Nanobody design against RNA 2',3'-cyclic phosphodiesterase from Alcaligenaceae

Target sequence: MPNHHRVFFALWPSAADAARLEGWARAAHAVCGGRMSPLENLHMTLAYLGVTEHERVRALCAAAARWRIDAGAMLLDRYGHFPKPRVVWAGPAEEGGGPAWLHALHGDLWRRLEPLGWPRPDRPFHPHITLLRKVASFDPCFLPPPEPIAWTPRRCVLVASRSSDRGVWYEALWSRALGGD

Starting nanobody, numbered sequentially along the chain: EVQLVESGGGLVQAGDSLRLSCTASGRTSGVVRMAWFRQAPGKEREFVSVIRINFDGTDYADSVRGRFSISADSAKNTVYLQMNSLKPEDTAVYYCAVLKRMPPDGLYDESDVRHWGQGTQVTVSS

Predicted starting complex, target first:
Amino acid sequence: MPNHHRVFFALWPSAADAARLEGWARAAHAVCGGRMSPLENLHMTLAYLGVTEHERVRALCAAAARWRIDAGAMLLDRYGHFPKPRVVWAGPAEEGGGPAWLHALHGDLWRRLEPLGWPRPDRPFHPHITLLRKVASFDPCFLPPPEPIAWTPRRCVLVASRSSDRGVWYEALWSRALGGD
Amino acid sequence: EVQLVESGGGLVQAGDSLRLSCTASGRTSGVVRMAWFRQAPGKEREFVSVIRINFDGTDYADSVRGRFSISADSAKNTVYLQMNSLKPEDTAVYYCAVLKRMPPDGLYDESDVRHWGQGTQVTVSS
């Protein structure tokens, strides 16, 4: 058994929503190159926790079982670029930075994580789904406007990232179905 | 090698409950993700439920969520599937499985399986 896990909380798209985002990624890739994220890896990170000891992950999962996690709809309607990590992403309109419920969820999640020993970052939350990596420069003016995606996340996941010779892959350590009956 | 033995199948009426069990034996040090799949007549084998042992992390197919409950006894290397409010559509051979990983998107298929059990028949009459 691994003694440590590199972990983060994320909202995970359905297969149908991932396929729509793949269409966005293909369009951007045709213009700016880079490396497309695998379809099965598309996600929106809520909280990066980092390398975490196995027993601490177990304790976190036990605490999270009692949490209420509510999600609504958001509109993904633009591309963005983070120059330093060199990624192109899908996100909500630049003015809103996402709906109020998403920011409340992010805040509530950190409010629960802090007493468990994870410090809240002091930077703003920038919700995004990474589509392409290794993109040094990006100008969205060279892309057709993407068809907006109304996305209601159906899964919140505590994800472990793993490394191999073939790249990074993810597995769920804990998950919560959202908005279901 | 890992061997998986299912038990608890049978014939029941719609609305009844049934509990399946699956015990792992052999080289079980890597058995951390145990799952149930099922195969109805004329259909492909489909995911039912999974548990990550010792994290109490569970997941379910939408068709059974709220009706089925998976649990584990790690001391016995055994997982259980409690099946409540059974429907004729639940009629299938139920297979225990050990998974290679739990995909974050919750979409499990046979390529995620490392070891299969022999299966146990569940028949739900109307």
């Amino acid at each position: 058994m691994p003694n440590h896990h590199r972990v983060f909380f994320a909202l995970w798209p359905s297969a149908a929503d991932a396929a729509r985002l793949e269409g966005w990624a293909r369009a951007a890739h045709a213009v700016c190159g880079g490396r497309m994220s695998p379809l099965e890896n598309l996600h929106m990170t809520l909280a990066y926790l980092g390398v975490t000891e196995h027993e601490r992950v177990r304790a976190l999962c036990a605490a999270a079982a009692r949490w209420r996690i509510d999600a609504g709809a958001m509109l993904l309607d633009r591309y963005g670029h983070f120059p330093k990590p060199r990624v192109v992403w899908a996100g909500p309109a630049e003015e809103g930075g996402g709906p109020a419920w998403l920011h409340a969820l992010h805040g509530d999640l950190w409010r629960r994580l802090e007493p468990l020993g994870w410090p809240r970052p002091d930077r703003p939350f920038h919700p995004h789904i990474t589509l392409l990596r290794k993109v040094a420069s990006f100008d969205p003016c060279f892309l057709p406007p993407p068809e907006p995606i109304a996305w209601t996340p159906r899964r919140c996941v505590l994800v472990a990232s793993r490394s191999s010779d073939r790249g990074v892959w993810y597995e769920a350590l804990w998950s919560r179905a959202l908005g279901g009956d | 090698e890992v061997q998986l033995v299912e038990s608890g199948g049978g014939l029941v009426q719609a609305g009844d409950s049934l509990r399946l069990s699956c015990t792992a034996s052999g080289r079980t040090s890597g058995v951390v993700r145990m799952a149930w799949f099922r195969q109805a007549p004329g259909k492909e084998r489909e995911f039912v439920s999974v548990i990550r042992i010792n994290f109490d992390g569970t997941d379910y197919a939408d068709s059974v969520r709220g009706r089925f409950s998976i649990s584990a006894d790690s001391a016995k290397n055994t997982v259980y599937l409690q099946m409540n409010s059974l429907k004729p559509e639940d009629t299938a051979v139920y297979y225990c499985a050990v998974l290679k990983r739990m995909p974050p998107d919750g979409l499990y298929d046979e390529s995620d399986v490392r070891h299969w059990g022999q299966g146990t028949q569940v028949t739900v009459s109307s």

Nothing here was measured: all structures and effects on binding come from computational prediction.

Round 1. N54Q + D59E + P103I is predicted to bind far more weakly than the starting design. Before the change, the binder's Asp59 in CDR2 forms a salt bridge with target Arg155, while Asn54 (CDR2) and Pro103 (CDR3) only graze target Arg58 and Ala172, respectively. The variant cannot be placed reliably on the target. A longer acid might misalign the salt bridge, and losing proline might loosen CDR3, but the effects cannot be separated.

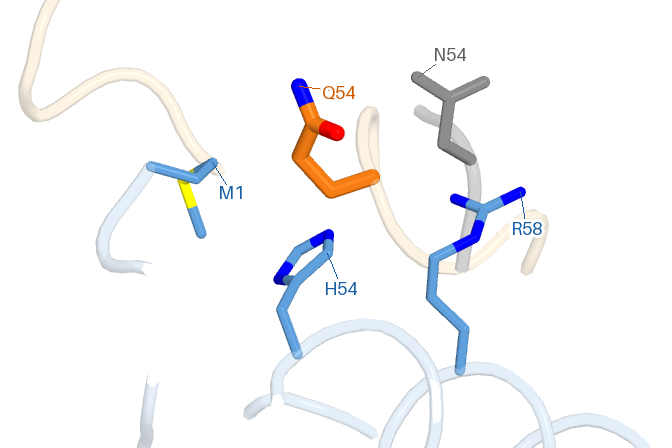
N54Q near target Met1, His54 and Arg58, with the old side chain in gray, the new one in orange and target residues in blue. These views use one predicted model apiece and draw its polar contacts as dashes; a bond that most other predictions lack is treated as absent in the text.

Round 2. R33F + G106K + L107R ranks far worse than the starting design. Phenylalanine cannot keep the salt bridge from binder Arg33 in CDR1 to target Glu171. In CDR3, Gly106 and Leu107, which lightly touch target Arg155 and Ala15, both become large and positive. No dependable complex emerges. The lost charge pair and repulsion from Arg155 are both plausible causes.

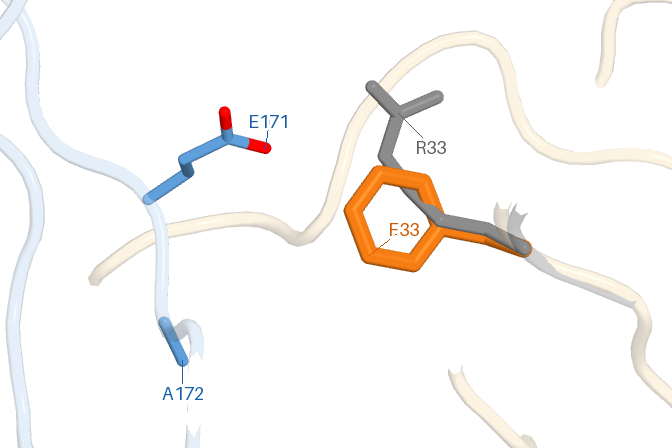
R33F laid onto the earlier pose, beside target Glu171 and Ala172.

Round 3. With D59N alone, the nanobody is expected to be a much weaker binder, and its position on the target becomes uncertain. Asparagine is about the size of aspartate but has no charge to pair with target Arg155. This suggests that the negative charge itself matters at binder position 59.

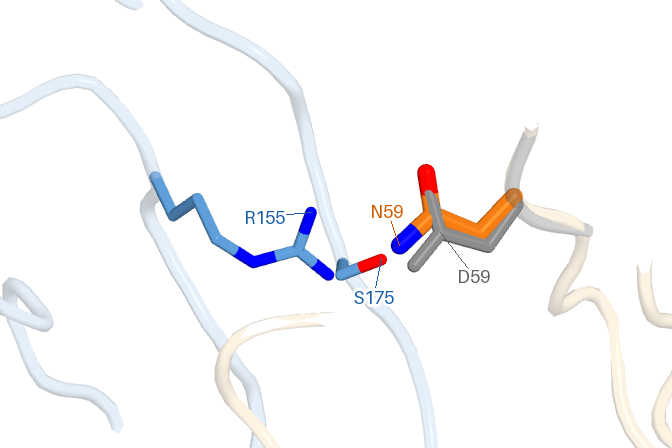
D59N laid onto the earlier pose, beside target Arg155 and Ser175.

Round 4. R52N + G57V + G106A comes out ahead in the prediction and becomes the working design. In CDR2, binder Arg52 gives up a salt bridge with target Glu171 and contact with Leu173, and Asn52 makes no lasting contact in their place. Where Gly57 only skimmed target Leu173, the binder's new Val57 rests against Cys61 and Trp174, a nonpolar surface suited to a small branched side chain. Ala106 sits closer against target Arg155, binder Asn54 now meets target Met1, and binder Pro104 loses its backbone hydrogen bond to Arg155. The added nonpolar contact may outweigh the losses, though no substitution is isolated.

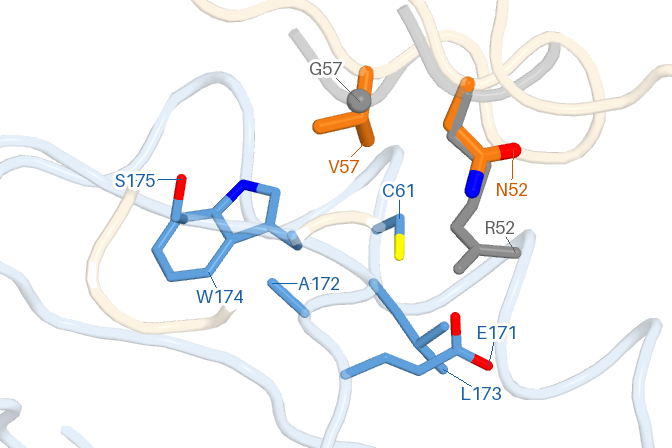
R52N + G57V, with target Cys61, Glu171, Leu173 and Trp174.

Round 5. N54D is predicted to bind much more tightly and is carried into the working design. Like the asparagine before it, binder Asp54 lies against target Met1 and His54 and hydrogen bonds through its backbone to Arg58. Elsewhere, binder Arg101 gains contact with target Glu171. Such similar contacts do not explain so large a gain. One possibility is that a short, negative side chain suits the neighborhood of the positive Arg58, even without a salt bridge.

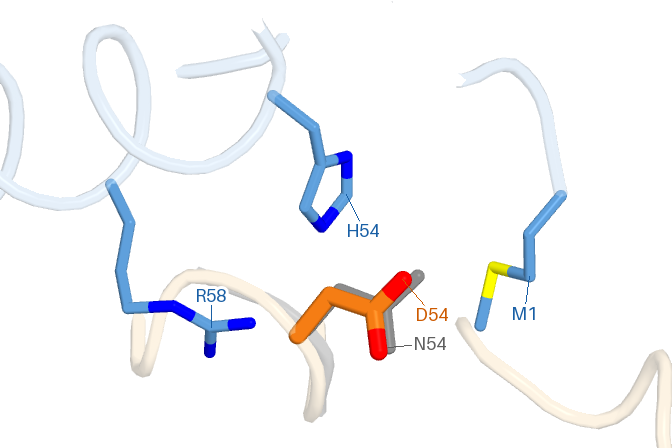
N54D, with target Met1, His54 and Arg58.

Round 6. F55S + P104K falls far behind the working design in the prediction. Binder Phe55 in CDR2 nestles among target His5, Leu173 and the helix residues His54, Val57, Arg58 and Cys61. Binder Pro104 in CDR3 lies against target Trp12, Tyr170 and Glu171. Serine is too small to cover the first patch, and lysine brings charge and flexibility to the largely aromatic second one. Either could explain why the model finds no convincing arrangement.

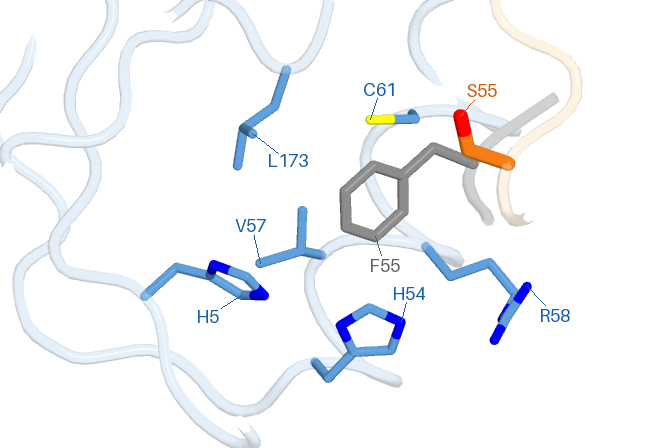
F55S laid onto the earlier pose, among target His5, His54, Val57, Arg58, Cys61 and Leu173.

Round 7. P103N ranks much worse. Binder Pro103 hardly touches target Ala172, and Asn103 has no steady partner, yet the whole nanobody shifts. The salt bridges from binder Arg33 to Glu171 and from Asp59 to Arg155 break, and Asp54 leaves target His54. New contacts, including a salt bridge from binder Asp56 to target Arg58, do not compensate. Proline restricts the backbone, so its likely role is to hold CDR3 in shape.

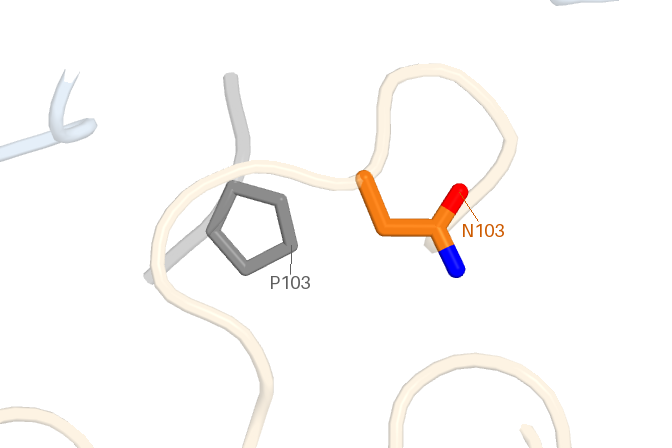
P103N, with no target residue close enough to be drawn.

Round 8. For D54E + V57R, the model predicts far weaker binding. The longer Glu54 keeps contact with target Met1 and reaches Arg162 for a salt bridge, but its backbone hydrogen bond moves from Arg58 to His54. Binder Arg57 only brushes Cys61, Leu173 and Trp174, where valine sat firmly against Cys61 and Trp174. The pose shifts, and binder Phe55 loses Cys61. A long, charged side chain probably suits the nonpolar patch poorly, although the glutamate may share the blame.

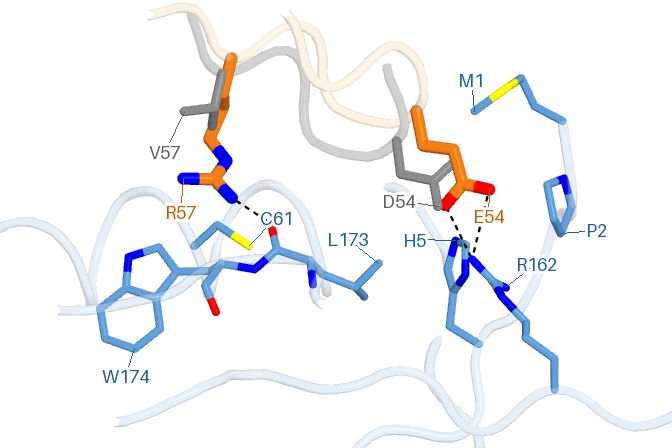
D54E + V57R with the old binder laid onto the new pose, near target Met1, Cys61, Arg162, Leu173 and Trp174.

Round 9. D105W is expected to be a weaker binder. Asp105 in CDR3 lightly touches target Trp12, Pro13 and Arg155, whereas the tryptophan leans on Glu40. Binder Pro104 gains contact with target Val157, and Asp54 trades its close fit against His54 for a backbone hydrogen bond. Binder Asp59 loses its salt bridge to Arg155, which may cost more than the bulky ring adds.

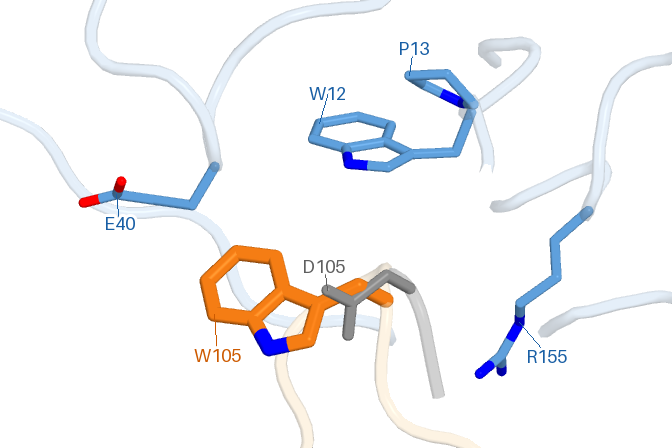
D105W, with target Trp12, Pro13, Glu40 and Arg155.

Round 10. D54Y comes out far behind in the prediction. Binder Tyr54 keeps the contacts with target Met1 and His54 and the backbone hydrogen bond to Arg58, so the contacts do not account for the drop. Together with round 5, this suggests that a compact acid suits the position better than a neutral side chain, small or large.

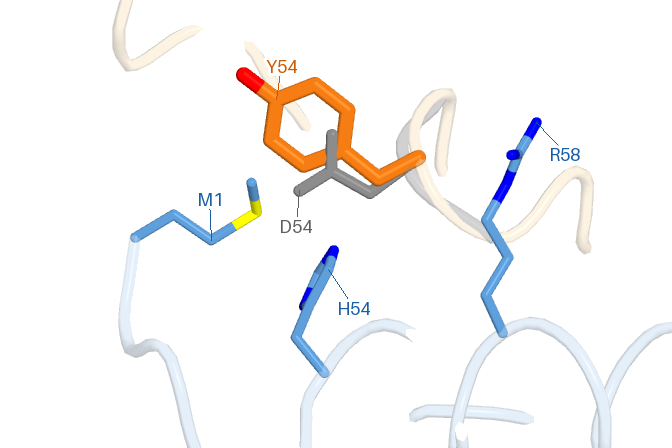
D54Y, with target Met1, His54 and Arg58.

Round 11. F55N + R101K + D105N is predicted to bind much more weakly. Binder Asn55 touches target Arg58 and hydrogen bonds to the Leu173 backbone, but abandons the rest of the phenylalanine's patch. In CDR3, Lys101 stays against target Trp169 while losing arginine's contact with Glu171 and its hydrogen bond to the Tyr170 backbone. Asn105 settles against target Trp12. Elsewhere, binder Asp56 pairs with Arg58, while Asp59 parts from Arg155. The new polar contacts seem a poor trade, but no single substitution can be held responsible.

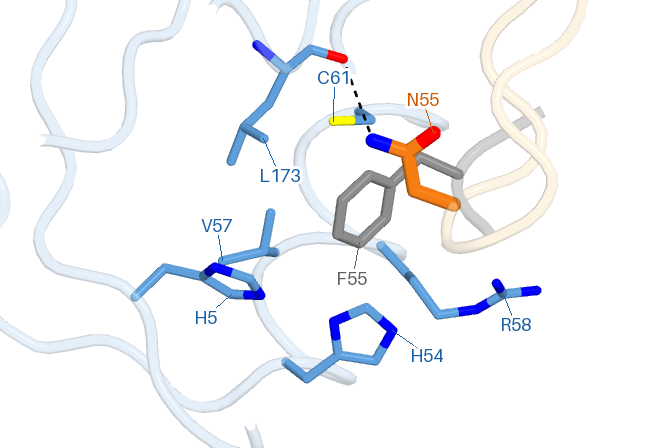
F55N, among target His5, His54, Val57, Arg58, Cys61 and Leu173.

Round 12. F55K + A106V ranks far below the working design, with no trustworthy placement on the target. Lysine replaces the aromatic ring of binder Phe55 with a positive charge near target Arg58. Valine adds bulk where binder Ala106 already meets target Arg155. Repulsion, lost nonpolar contact and crowding could all contribute.

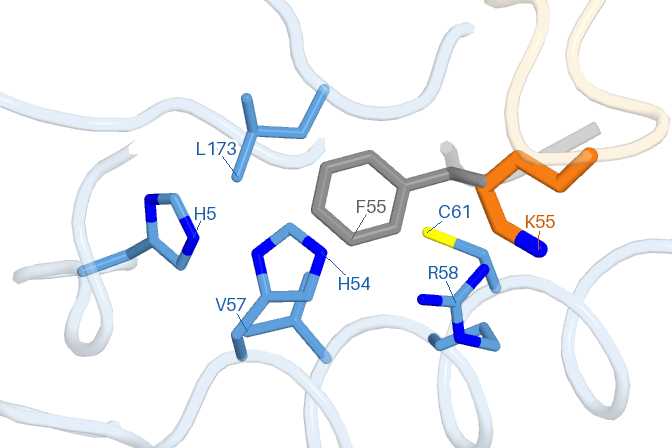
F55K laid onto the earlier pose, among target His5, His54, Val57, Arg58, Cys61 and Leu173.

Round 13. F55Q + R101I is expected to be a far weaker binder, and its pose is unresolved. Glutamine lacks the flat, nonpolar face that binder Phe55 presents to the target helix and Leu173. Isoleucine cannot reproduce the side-chain hydrogen bond from binder Arg101 to the target's Tyr170 backbone. Every replacement of Phe55 fares badly, although each comes with other substitutions.

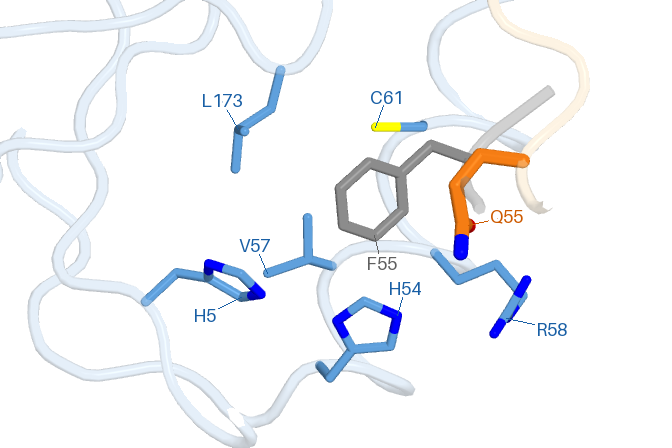
F55Q laid onto the earlier pose, among target His5, His54, Val57, Arg58, Cys61 and Leu173.

Round 14. R33K ranks much worse. Binder Lys33 keeps the positive charge but loses the salt bridge to target Glu171 and only grazes Ala172. In CDR2, Phe55 slips off target Cys61, and Asp54 swaps its fit against His54 for a backbone hydrogen bond. Charge alone appears insufficient here, and arginine's reach and broad guanidinium group are probably needed.

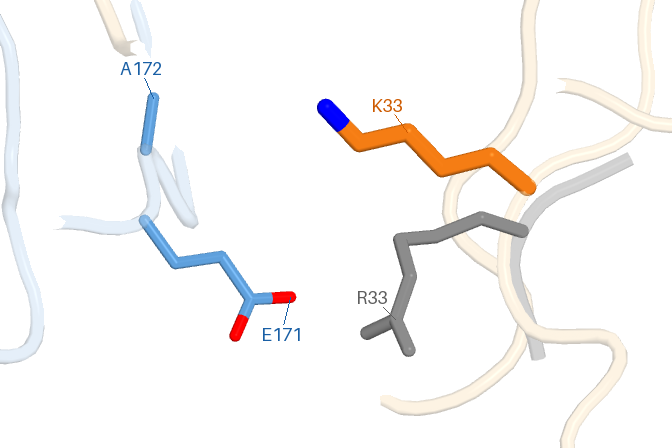
R33K, with target Glu171 and Ala172.

Round 15. D105S + A106G is predicted to bind more tightly, and both substitutions enter the working design. Binder Ser105 lightly touches target Trp12 and Arg155, much as aspartate did, and the restored Gly106 makes less contact with Arg155 than alanine. Binder Pro104 regains the backbone hydrogen bond to Arg155 that disappeared in round 4, when Ala106 arrived. Smaller residues may let the loop settle into that bond, though their separate contributions are unknown.

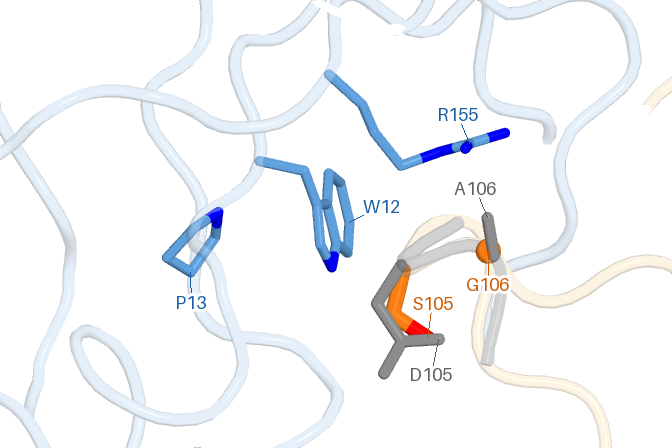
D105S + A106G, with target Trp12, Pro13 and Arg155.

Round 16. The prediction puts P104M far behind. Binder Pro104 lies against target Trp12, Tyr170 and Glu171 and hydrogen bonds to Arg155, whereas methionine only skims Ser14 and Ala15. Neighboring Met102 and Pro103 gain contact with target Ala172 and Arg155, respectively, but CDR2 loosens at target His54 and Cys61. Proline's compact, rigid ring probably both fits the aromatic surface and shapes the loop.

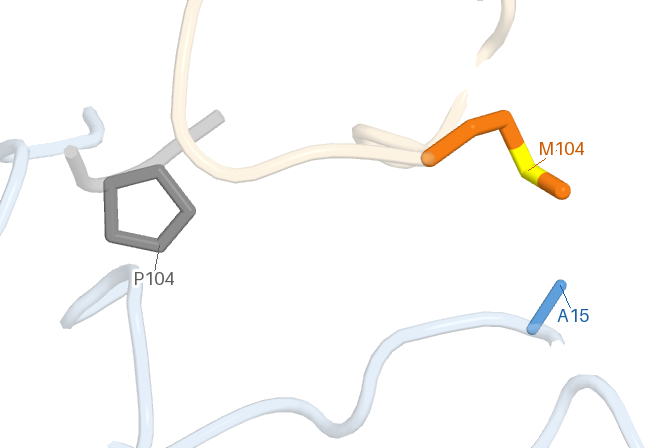
P104M with the old binder laid onto the new pose, near target Ala15.

Round 17. V31I ranks about the same as the working design and is not kept. Neither valine nor isoleucine at this CDR1 position makes lasting contact with the target, consistent with the extra carbon making little difference.

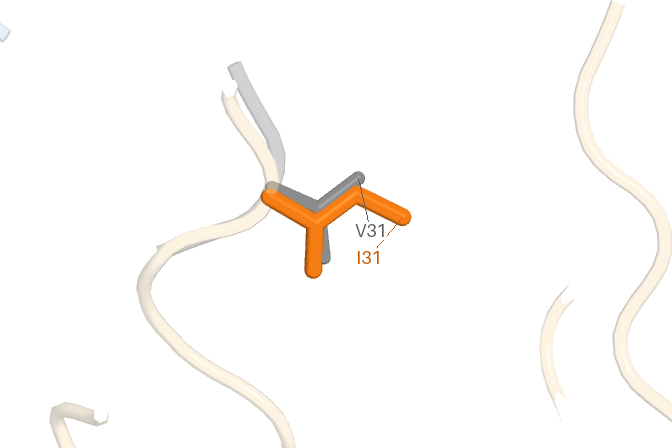
V31I, with no target residue close enough to be drawn.

The best design is the one from round 15, carrying R52N + N54D + G57V + D105S relative to the start. It is predicted to bind far more tightly than the starting nanobody, with a confidently modelled interface.

Final sequence: EVQLVESGGGLVQAGDSLRLSCTASGRTSGVVRMAWFRQAPGKEREFVSVINIDFDVTDYADSVRGRFSISADSAKNTVYLQMNSLKPEDTAVYYCAVLKRMPPSGLYDESDVRHWGQGTQVTVSS

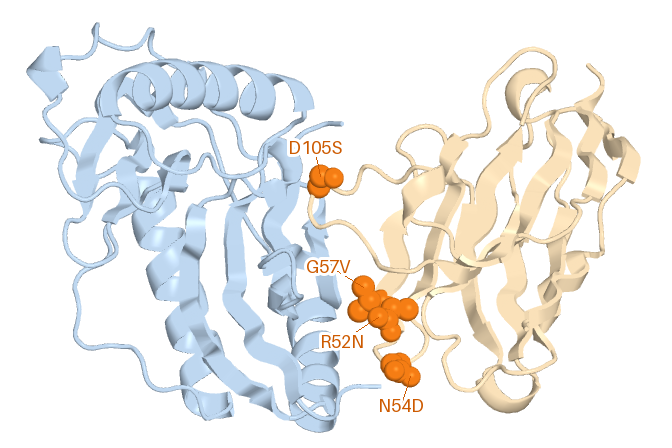
The final complex, with the target in pale blue, the binder in pale orange and side chains that differ from the start as orange spheres.

Against this target, the predictions favor nonpolar contact supported by well-placed charges. In CDR2, they favor phenylalanine at binder position 55 against the target helix and Leu173, a small hydrophobic residue at 57 against Cys61 and Trp174, and aspartate at 54 near His54 and Arg58. Binder Arg33 pairs with target Glu171 and Asp59 with Arg155, while framework Asp62 adds a salt bridge to Arg154.

In CDR3, the favored arrangement has Arg101 against target Trp169 and bonded to the Tyr170 backbone, Met102 pairing backbone to backbone with Ala172, prolines at 103 and 104, and small residues at 105 and 106. The predictions argue against replacing either proline, neutralizing Asp59, substituting lysine for Arg33, putting polar or charged side chains at 55 or a long charged one at 57, and adding bulk at 54 or 105.